# Editing a nanobody against a Slackia glucosamine-6-phosphate isomerase/6-phosphogluconolactonase

A phenylalanine on a target helix met both CDR2 and CDR3 of the starting nanobody. It belonged to glucosamine-6-phosphate isomerase/6-phosphogluconolactonase from Slackia, possibly shown here as just one domain. All structures and binding effects were model predictions, and experiments might show something different.

Target sequence: MQIMVAKDSEELAAYAADCVAEVVCEKPGCTLGFDVFPDGVDVYGQLSARYVEEALDFSRVAAFGVTESRVGRNDGGDDEAYPVRARLDAELFGATNIHSENVCTPGGAAADPHAVCAAFEAQIRLQGGIDTLILSLGPNGELGANVPGDFFSNETCYNEERGEFTMGIGTVMEARRIVVVASGAAYADIVNQAFYGPITPKVPASILQFHPNAIAVLDDAAFSACDAAQKLEEQEHHHHHHGEN

Starting nanobody: QVQLVESGGGSVQAGGSLRLSCAASGYTGSFYWMGWFRQAPGKEREGVAALNNGDGRTYYADSVKGRFTVSLDNAKNTVYLQMNSLKPEDTALYYCAADSRKSTSIAVFFNARYWGQGTQVTVSA

Predicted complex (target, then binder):
């Protein structure tokens, strides 16, 4: 698995945006997958800037959201919203020329959540699969709403505890390229477990070590536990230090 | 009744090599997924290497990349793990796993239907 370490969240966001922009340039009709990022990780501001400043063209891009909330109303209010879709529209799609009909999240008000998941998987297959999937690493190693557990999920599924539809781990691993992002010291330990630890469903993101084309984009703070562990191992090997990276 | 039987485990010095084999019996078709897991005492079982027989792709944990090679003999329904440059941290019980479902999804391998009993690998410093 490839690791890219940026100095801060701004440089991290620029690297991640470049990874997406590269595939859009190489394949204008590409299929992309988009997660949501925590505040302060501005990947989508960086990416939309390339539309504005460099004429990066999204008009033929197909886009799939990684998660969507199950729409449910118990307050007697208006129509059920797609809050992940709405957030992606506000942060990215609305700032580009992507066609809104080419964007799909794994959600809907259909009575059967299995039918929602099956329809989402069918749409991905109709596009010929995902060319690049960009993910935000969860605090416990989650990918989308795939939480620590005893098994890796397969296809898109519904997590009842979180009230979320999510691409399954099998779905994620079928993407031709994966870019996973983590920023900040709060992620340092889970980054080390996911990318340098055992591959286990107890750390869902650890599966990415098996992916032939996965890139982790981290800042110094998120890499800090990995860096400390490598330096300790070098000291245990009789004070011999190889390389600077 | 499908059975997976591992062999080729043993003790070796650090830097040494071992070749594990996993022979399938009681199955006349081809497995679509075959590969290896390992479990050290007191640790969680972890994925090591996998092979998809449909597309020929191989998969490796980062801790073993460049040192381990998974391969398959379809005629014998036998999967192999060549382990080179062995380290003490490779010490574990190694399990063979297989599945016949025709899917390119790696989750099928991790949720494999058939499992071996395991073969012990011990690497001395």
């Amino acid at each position: 698995m490839q690791i890219m370490v940026a100095k801060d969240s701004e440089e991290l966001a620029a690297y991640a945006a470049d990874c997406v922009a590269e595939v859009v340039c190489e394949k204008p009709g590409c299929t992309l997958g988009f997660d949501v990022f925590p505040d302060g990780v501005d990947v989508y501001g960086q990416l939309s800037a390339r539309y504005v400043e460099e004429a990066l063209d999204f008009s033929r891009v197909a886009a799939f959201g990684v998660t969507e909330s199950r729409v449910g109303r118990n307050d007697g209010g208006d129509d059920e919203a797609y809050p992940v879709r709405a957030r992606l529209d506000a942060e990215l799609f609305g700032a580009t020329n992507i066609h809104s009909e080419n964007v799909c999240t794994p959600g809907g008000a259909a009575a059967d959540p299995h039918a929602v998941c099956a329809a989402f998987e069918a749409q991905i297959r109709l596009q010929g699969g995902i060319d690049t999937l960009i993910l935000s690493l969860g605090p416990n190693g989650e990918l989308g709403a795939n939480v620590p557990g005893d098994f890796f999920s397969n296809e898109t599924c519904y997590n009842e505890e979180r009230g979320e539809f999510t691409m399954g781990i099998g779905t994620v691993m079928e993407a031709r390229r994966i870019v996973v992002v983590a920023s900040g010291a709060a992620y340092a330990d889970i980054v080390n477990q996911a990318f340098y630890g055992p591959i286990t469903p107890k750390v869902p993101a650890s599966i990415l070590q098996f992916h032939p084309n996965a890139i982790a984009v981290l800042d110094d703070a998120a890499f800090s536990a990995c860096d400390a562990a490598q330096k300790l191992e070098e000291q245990e090997h009789h004070h011999h230090h190889h390389g600077e990276n | 009744q499908v059975q997976l039987v591992e062999s080729g485990g043993g003790s070796v010095q650090a830097g040494g090599s071992l070749r594990l084999s996993c022979a399938a019996s009681g199955y006349t078709g081809s497995f679509y997924w075959m590969g290896w897991f390992r479990q050290a005492p007191g640790k969680e079982r972890e994925g090591v290497a996998a092979l998809n027989n449909g597309d020929g792709r191989t998969y490796y944990a980062d801790s073993v990349k460049g040192r381990f090679t998974v391969s398959l003999d379809n005629a014998k329904n036998t999967v192999y793990l060549q382990m080179n440059s062995l380290k003490p941290e490779d010490t574990a019980l190694y399990y063979c796993a297989a599945d016949s479902r025709k899917s390119t999804s790696i989750a099928v391998f991790f949720n494999a239907r058939y499992w071996g009993q395991g073969t012990q690998v011990t690497v001395s410093a």

Numbering runs sequentially along each chain and follows no antibody scheme. That phenylalanine, target Phe210, lay in a nonpolar patch with Phe152, Met173, Ile199 and Ile207, bordered by the polar Asn154 and Glu174. Each variant was built from and compared with the parent, the best design up to then.

## Tyr59→Phe/Ala107→Asn/Phe110→Leu

Binder Tyr59, in CDR2, rested on target Phe210. In CDR3, Ala107 touched target Asn154, and Phe110 nestled among target Phe152, Ile199, Ile207 and Phe210. Predicted binding was greatly reduced, and no reliable pose emerged. Leucine may have underfilled the space left by Phe110, but any of the three edits could have been responsible.

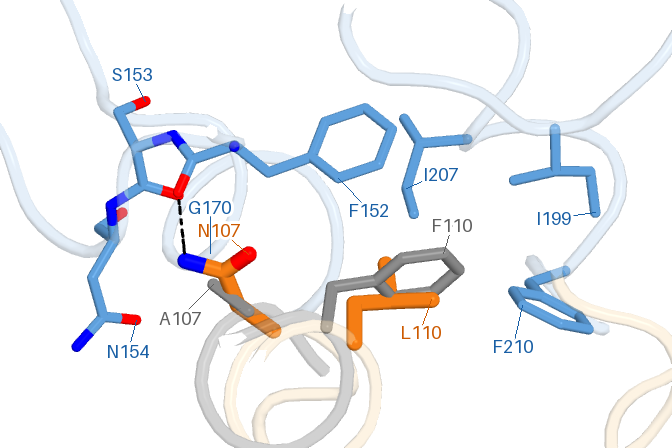
Binder Phe110→Leu and Ala107→Asn near target Phe152, Asn154, Ile199 and Phe210, with old side chains gray, new ones orange and target residues blue. Dashes in these pictures mark polar contacts in a single prediction; the discussion ignores those that don't recur across predictions.

## Ser105→Trp

Ser105, in the binder's CDR3, hydrogen-bonded to target Asn154 and, through its own backbone, to target Glu174. The variant ranked far worse and could not be placed with confidence. A bulky indole probably did not fit where the small hydroxyl had sat.

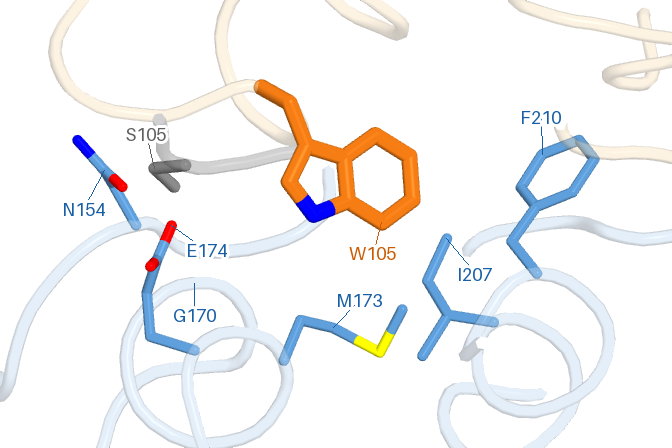
Binder Ser105→Trp beside target Asn154, Gly170, Met173 and Glu174.

## Ala107→Glu

The methyl group of binder Ala107 lay against target Asn154. With glutamate there, the nanobody was a poorer predicted binder. It adopted a different pose, in which Glu107 made no lasting target contact, perhaps because a carboxylate was costly to bury beside the nonpolar patch.

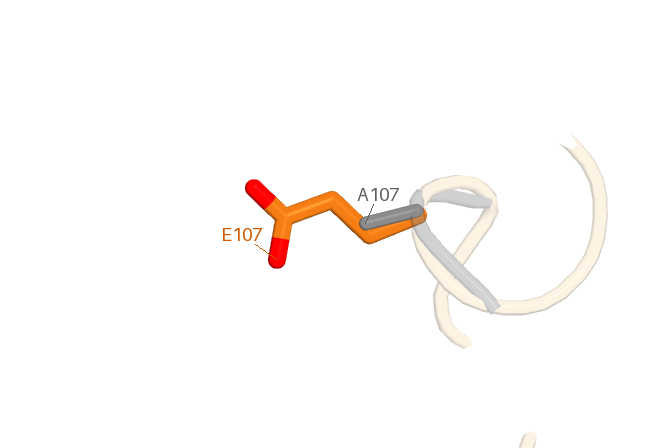
Binder Ala107→Glu, with the parent overlaid on the variant's pose and no target residue near enough to draw.

## Tyr59→Leu/Ser105→Ala/Asn111→Leu

Binder Tyr59 leaned on target Phe210, and Ser105 bonded to target Asn154 and Glu174. Asn111, in CDR3, touched target Phe151 and hydrogen-bonded to the backbone of target Phe152. This variant came out far behind in the prediction, without a trustworthy pose. Every edit removed a polar group, so lost hydrogen bonds were a plausible cause, though none was isolated.

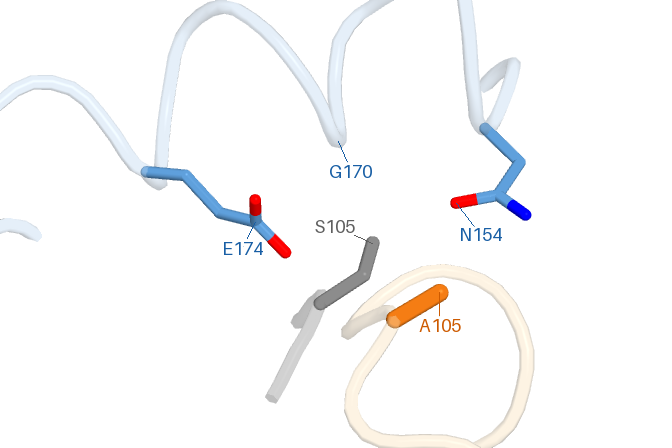
Binder Ser105→Ala with target Asn154, Gly170 and Glu174.

## Tyr59→Thr/Ser105→Ala/Phe110→Met

Binder Tyr59 and Phe110 both met target Phe210, the latter also reaching the surrounding patch, while Ser105 bonded to target Asn154 and Glu174. Together the edits were predicted to impair binding severely, leaving the pose uncertain. Removing two rings and the serine hydroxyl may have cost both packing and polar anchoring.

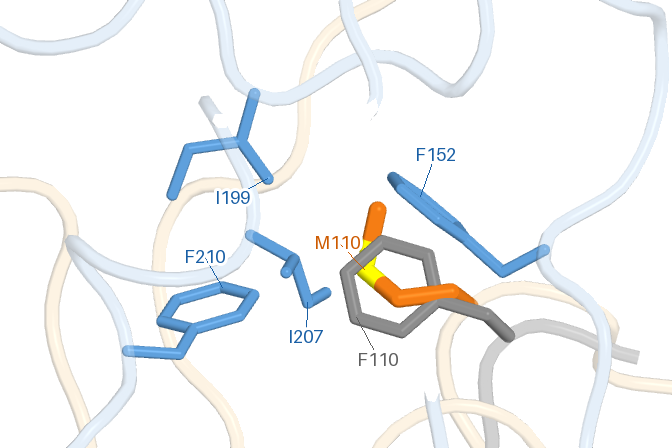
Binder Phe110→Met among target Phe152, Ile199, Ile207 and Phe210.

## Ala107→Val

Binder Ala107 had reached only target Asn154. Valine improved predicted binding, and this variant became the parent. Val107 contacted target Phe152, Ser153, Asn154 and Ile169, although binder Ile106 lost touch with target Ile207. The compact, uncharged branch apparently filled room that alanine left empty and glutamate did not suit.

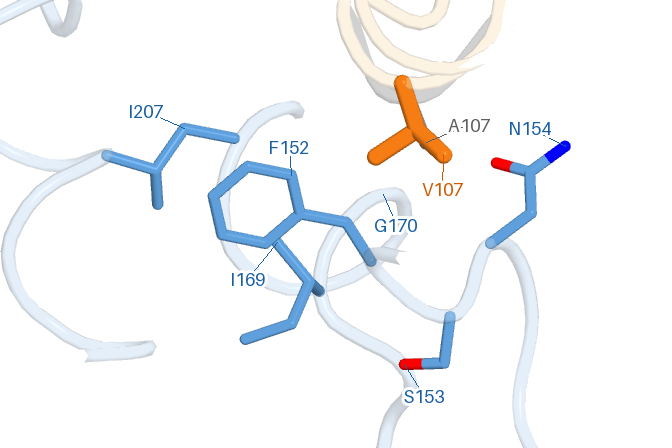
Binder Ala107→Val with target Phe152, Ser153, Asn154 and Ile169.

## Phe31→Ile/Val107→Thr/Val108→Thr

Binder Val107 sat against target Phe152, Ser153, Asn154 and Ile169, whereas Phe31 in CDR1 and Val108 in CDR3 had no steady target contact. The variant ranked worse. Thr107 kept Phe152 and Ile169, lost Ser153 and hydrogen-bonded to Asn154; the other new residues stayed off the target. The spot may have preferred a methyl to a hydroxyl, or the accompanying edits may have unsettled the binder's loops.

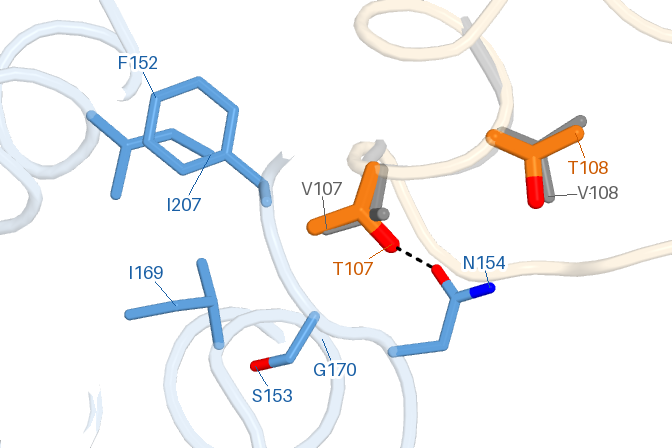
Binder Val107→Thr and Val108→Thr near target Phe152, Ser153, Asn154 and Ile169.

## Asn111→Tyr

Binder Asn111 lay on target Phe151 and bonded to the target's Phe152 backbone. The tyrosine variant came out ahead in the prediction and was carried forward. Tyr111 kept both interactions, perhaps offering Phe151 more surface.

Contacts also shifted elsewhere. Binder Tyr59 gained target Pro212, framework Ala61 moved from target Ile199 to Phe210, and Lys65 bonded to the target's His211 backbone. Binder Glu46 and Gly47 let go of target Pro198 and Ile199, respectively, so the gain was not necessarily local.

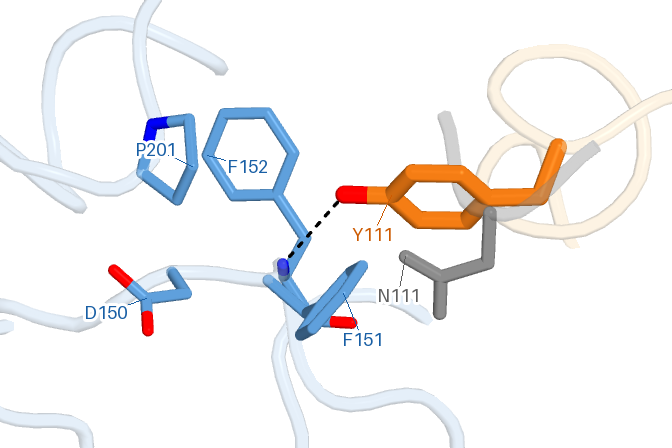
Binder Asn111→Tyr with target Asp150, Phe151, Phe152 and Pro201.

## Met34→Leu

Met34, in the binder's CDR1, made no regular contact with the target. Predicted binding was essentially unchanged, and the parent stayed. Leu34 also remained clear of the target, consistent with a mild nonpolar exchange outside the interface.

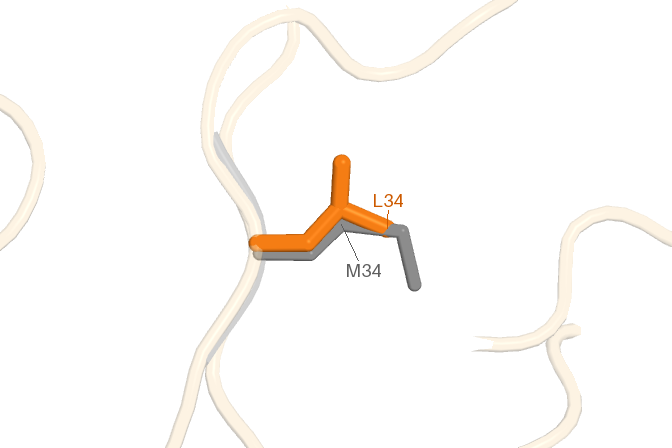
Binder Met34→Leu, with no target residue close enough to show.

## Arg57→Pro/Tyr59→Phe/Ile106→Thr

In this parent, CDR2 Arg57 hydrogen-bonded to the backbone of target Glu174, and Tyr59 touched target Phe210 and Pro212. CDR3 Ile106 packed against target Met173 and Phe210. The result was a much poorer predicted binder with no dependable pose. Proline could have distorted CDR2, and threonine brought polarity to an oily surface, but their effects could not be separated from the lost tyrosine hydroxyl.

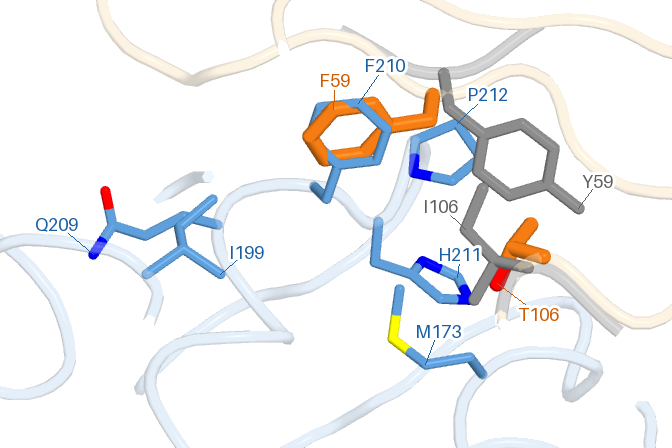
Binder Tyr59→Phe and Ile106→Thr, overlaid on the parent's pose, near target Met173, Phe210 and Pro212.

## Arg113→Lys

Arg113, late in the binder's CDR3, had no persistent target contact. Predicted binding fell sharply. Lys113 made no such contact either, while binder Lys65 lost its hydrogen bonds to the backbone of target Gln209 and His211. The contacts did not explain so large a drop; arginine may have supported the loop's shape.

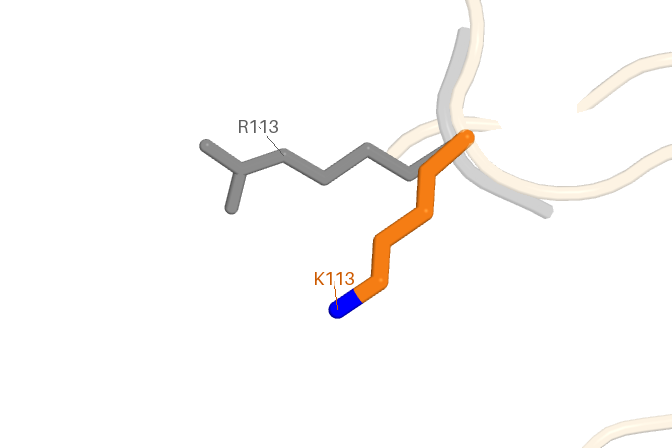
Binder Arg113→Lys, with no target residue within drawing range.

## Arg57→Trp

Binder Arg57 reached the backbone of target Glu174. Tryptophan was predicted to impair binding heavily, and no convincing pose was found. The rigid ring probably could not reproduce the bond made by the long, flexible arginine, which proline would also have removed.

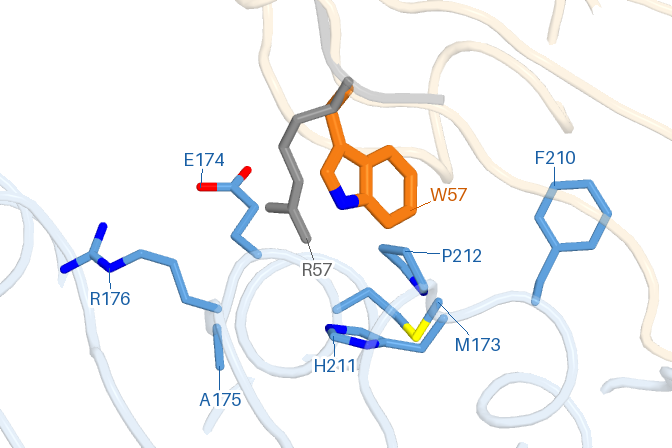
Binder Arg57→Trp, overlaid on the parent's pose, near target Met173, Glu174 and Arg176.

## Thr104→Arg/Phe109→Ile/Tyr111→Gln

In the binder's CDR3, Thr104 hydrogen-bonded to target Glu174, and Phe109 no longer held its initial contact with target Phe210. Tyr111 engaged target Phe151 and the Phe152 backbone. The variant was a better predicted binder and became the parent.

Arg104 formed a salt bridge with Glu174, Ile109 stayed off the target, and Gln111 preserved the tyrosine's interactions. Binder Glu44, Glu46 and Gly47 regained target Lys202, Pro198 and Ile199, respectively, while the Tyr59, Ala61 and Lys65 contacts acquired with Tyr111 disappeared. Charge pairing was a plausible contributor, but no edit was tested alone.

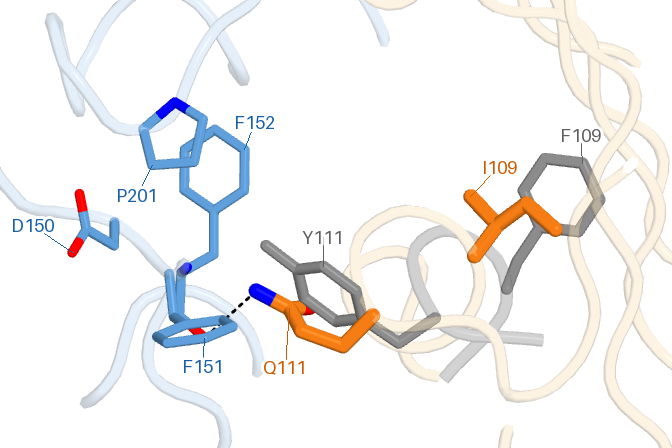
Binder Tyr111→Gln and Phe109→Ile, with target Asp150, Phe151, Phe152 and Pro201.

## Phe110→Ile

Binder Phe110 spanned target Phe152, Ile199, Ile207 and Phe210. Isoleucine left the variant far behind in the prediction. Ile110 no longer reached Ile199, which binder Gly47 and Ala61 also released. Binder Asp62 lost its backbone bond to target Gln209, though Gln111 gained packing on target Phe152. The full ring seemed necessary to fill the patch and seat the framework, in line with the leucine and methionine variants.

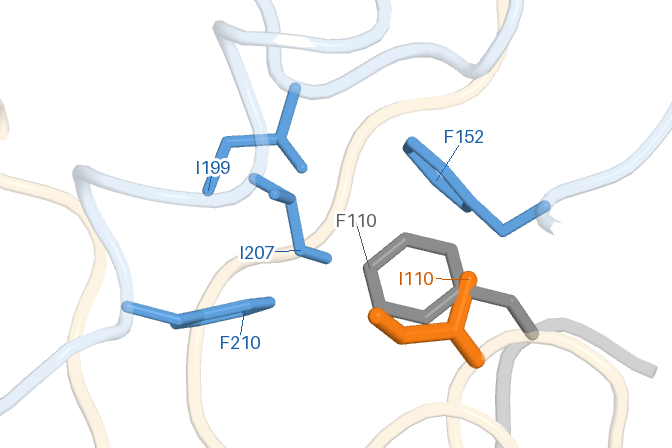
Binder Phe110→Ile among target Phe152, Ile199, Ile207 and Phe210.

## The final design

The best design differed from the start by Thr104→Arg/Ala107→Val/Phe109→Ile/Asn111→Gln. It ranked far better, with a confidently predicted interface.

Final nanobody: QVQLVESGGGSVQAGGSLRLSCAASGYTGSFYWMGWFRQAPGKEREGVAALNNGDGRTYYADSVKGRFTVSLDNAKNTVYLQMNSLKPEDTALYYCAADSRKSRSIVVIFQARYWGQGTQVTVSA

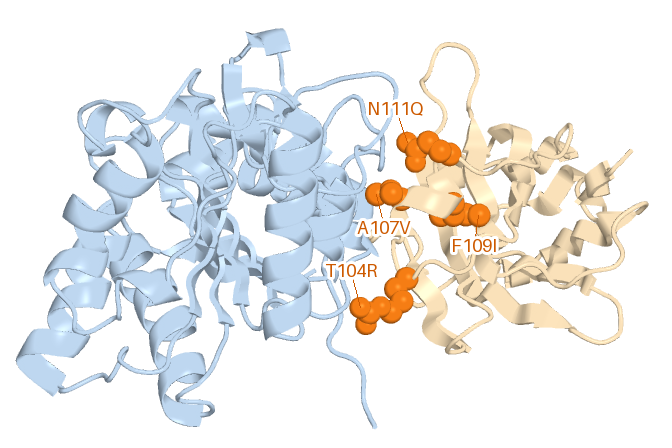
The final complex, with the target pale blue, the binder pale orange and side chains differing from the start as orange spheres.

## What this target wanted from a binder

The predictions favored a nonpolar CDR3 core: an aromatic ring at binder position 110, a small hydrophobic branch at 107 against target Phe152 and Ile169, and Ile106 on target Met173 and Phe210. Around it, they favored a small hydrogen-bonding residue at 105 for target Asn154 and, at 111, a side chain able to lie on target Phe151 while bonding to the Phe152 backbone. A positive charge at 104 suited target Glu174, although its benefit was never isolated.

Binder Tyr59 on target Phe210 and the framework contacts of Glu44, Glu46, Gly47, Ala61 and Asp62 completed the modelled interface. The predictions disfavored bulk at 105, negative charge at 107, nonaromatic residues at 110 and the tested replacements of Arg57 and Arg113, even though neither arginine steadily touched the target in the final design. Every variant lacking Tyr59 also ranked far worse, but always alongside other edits.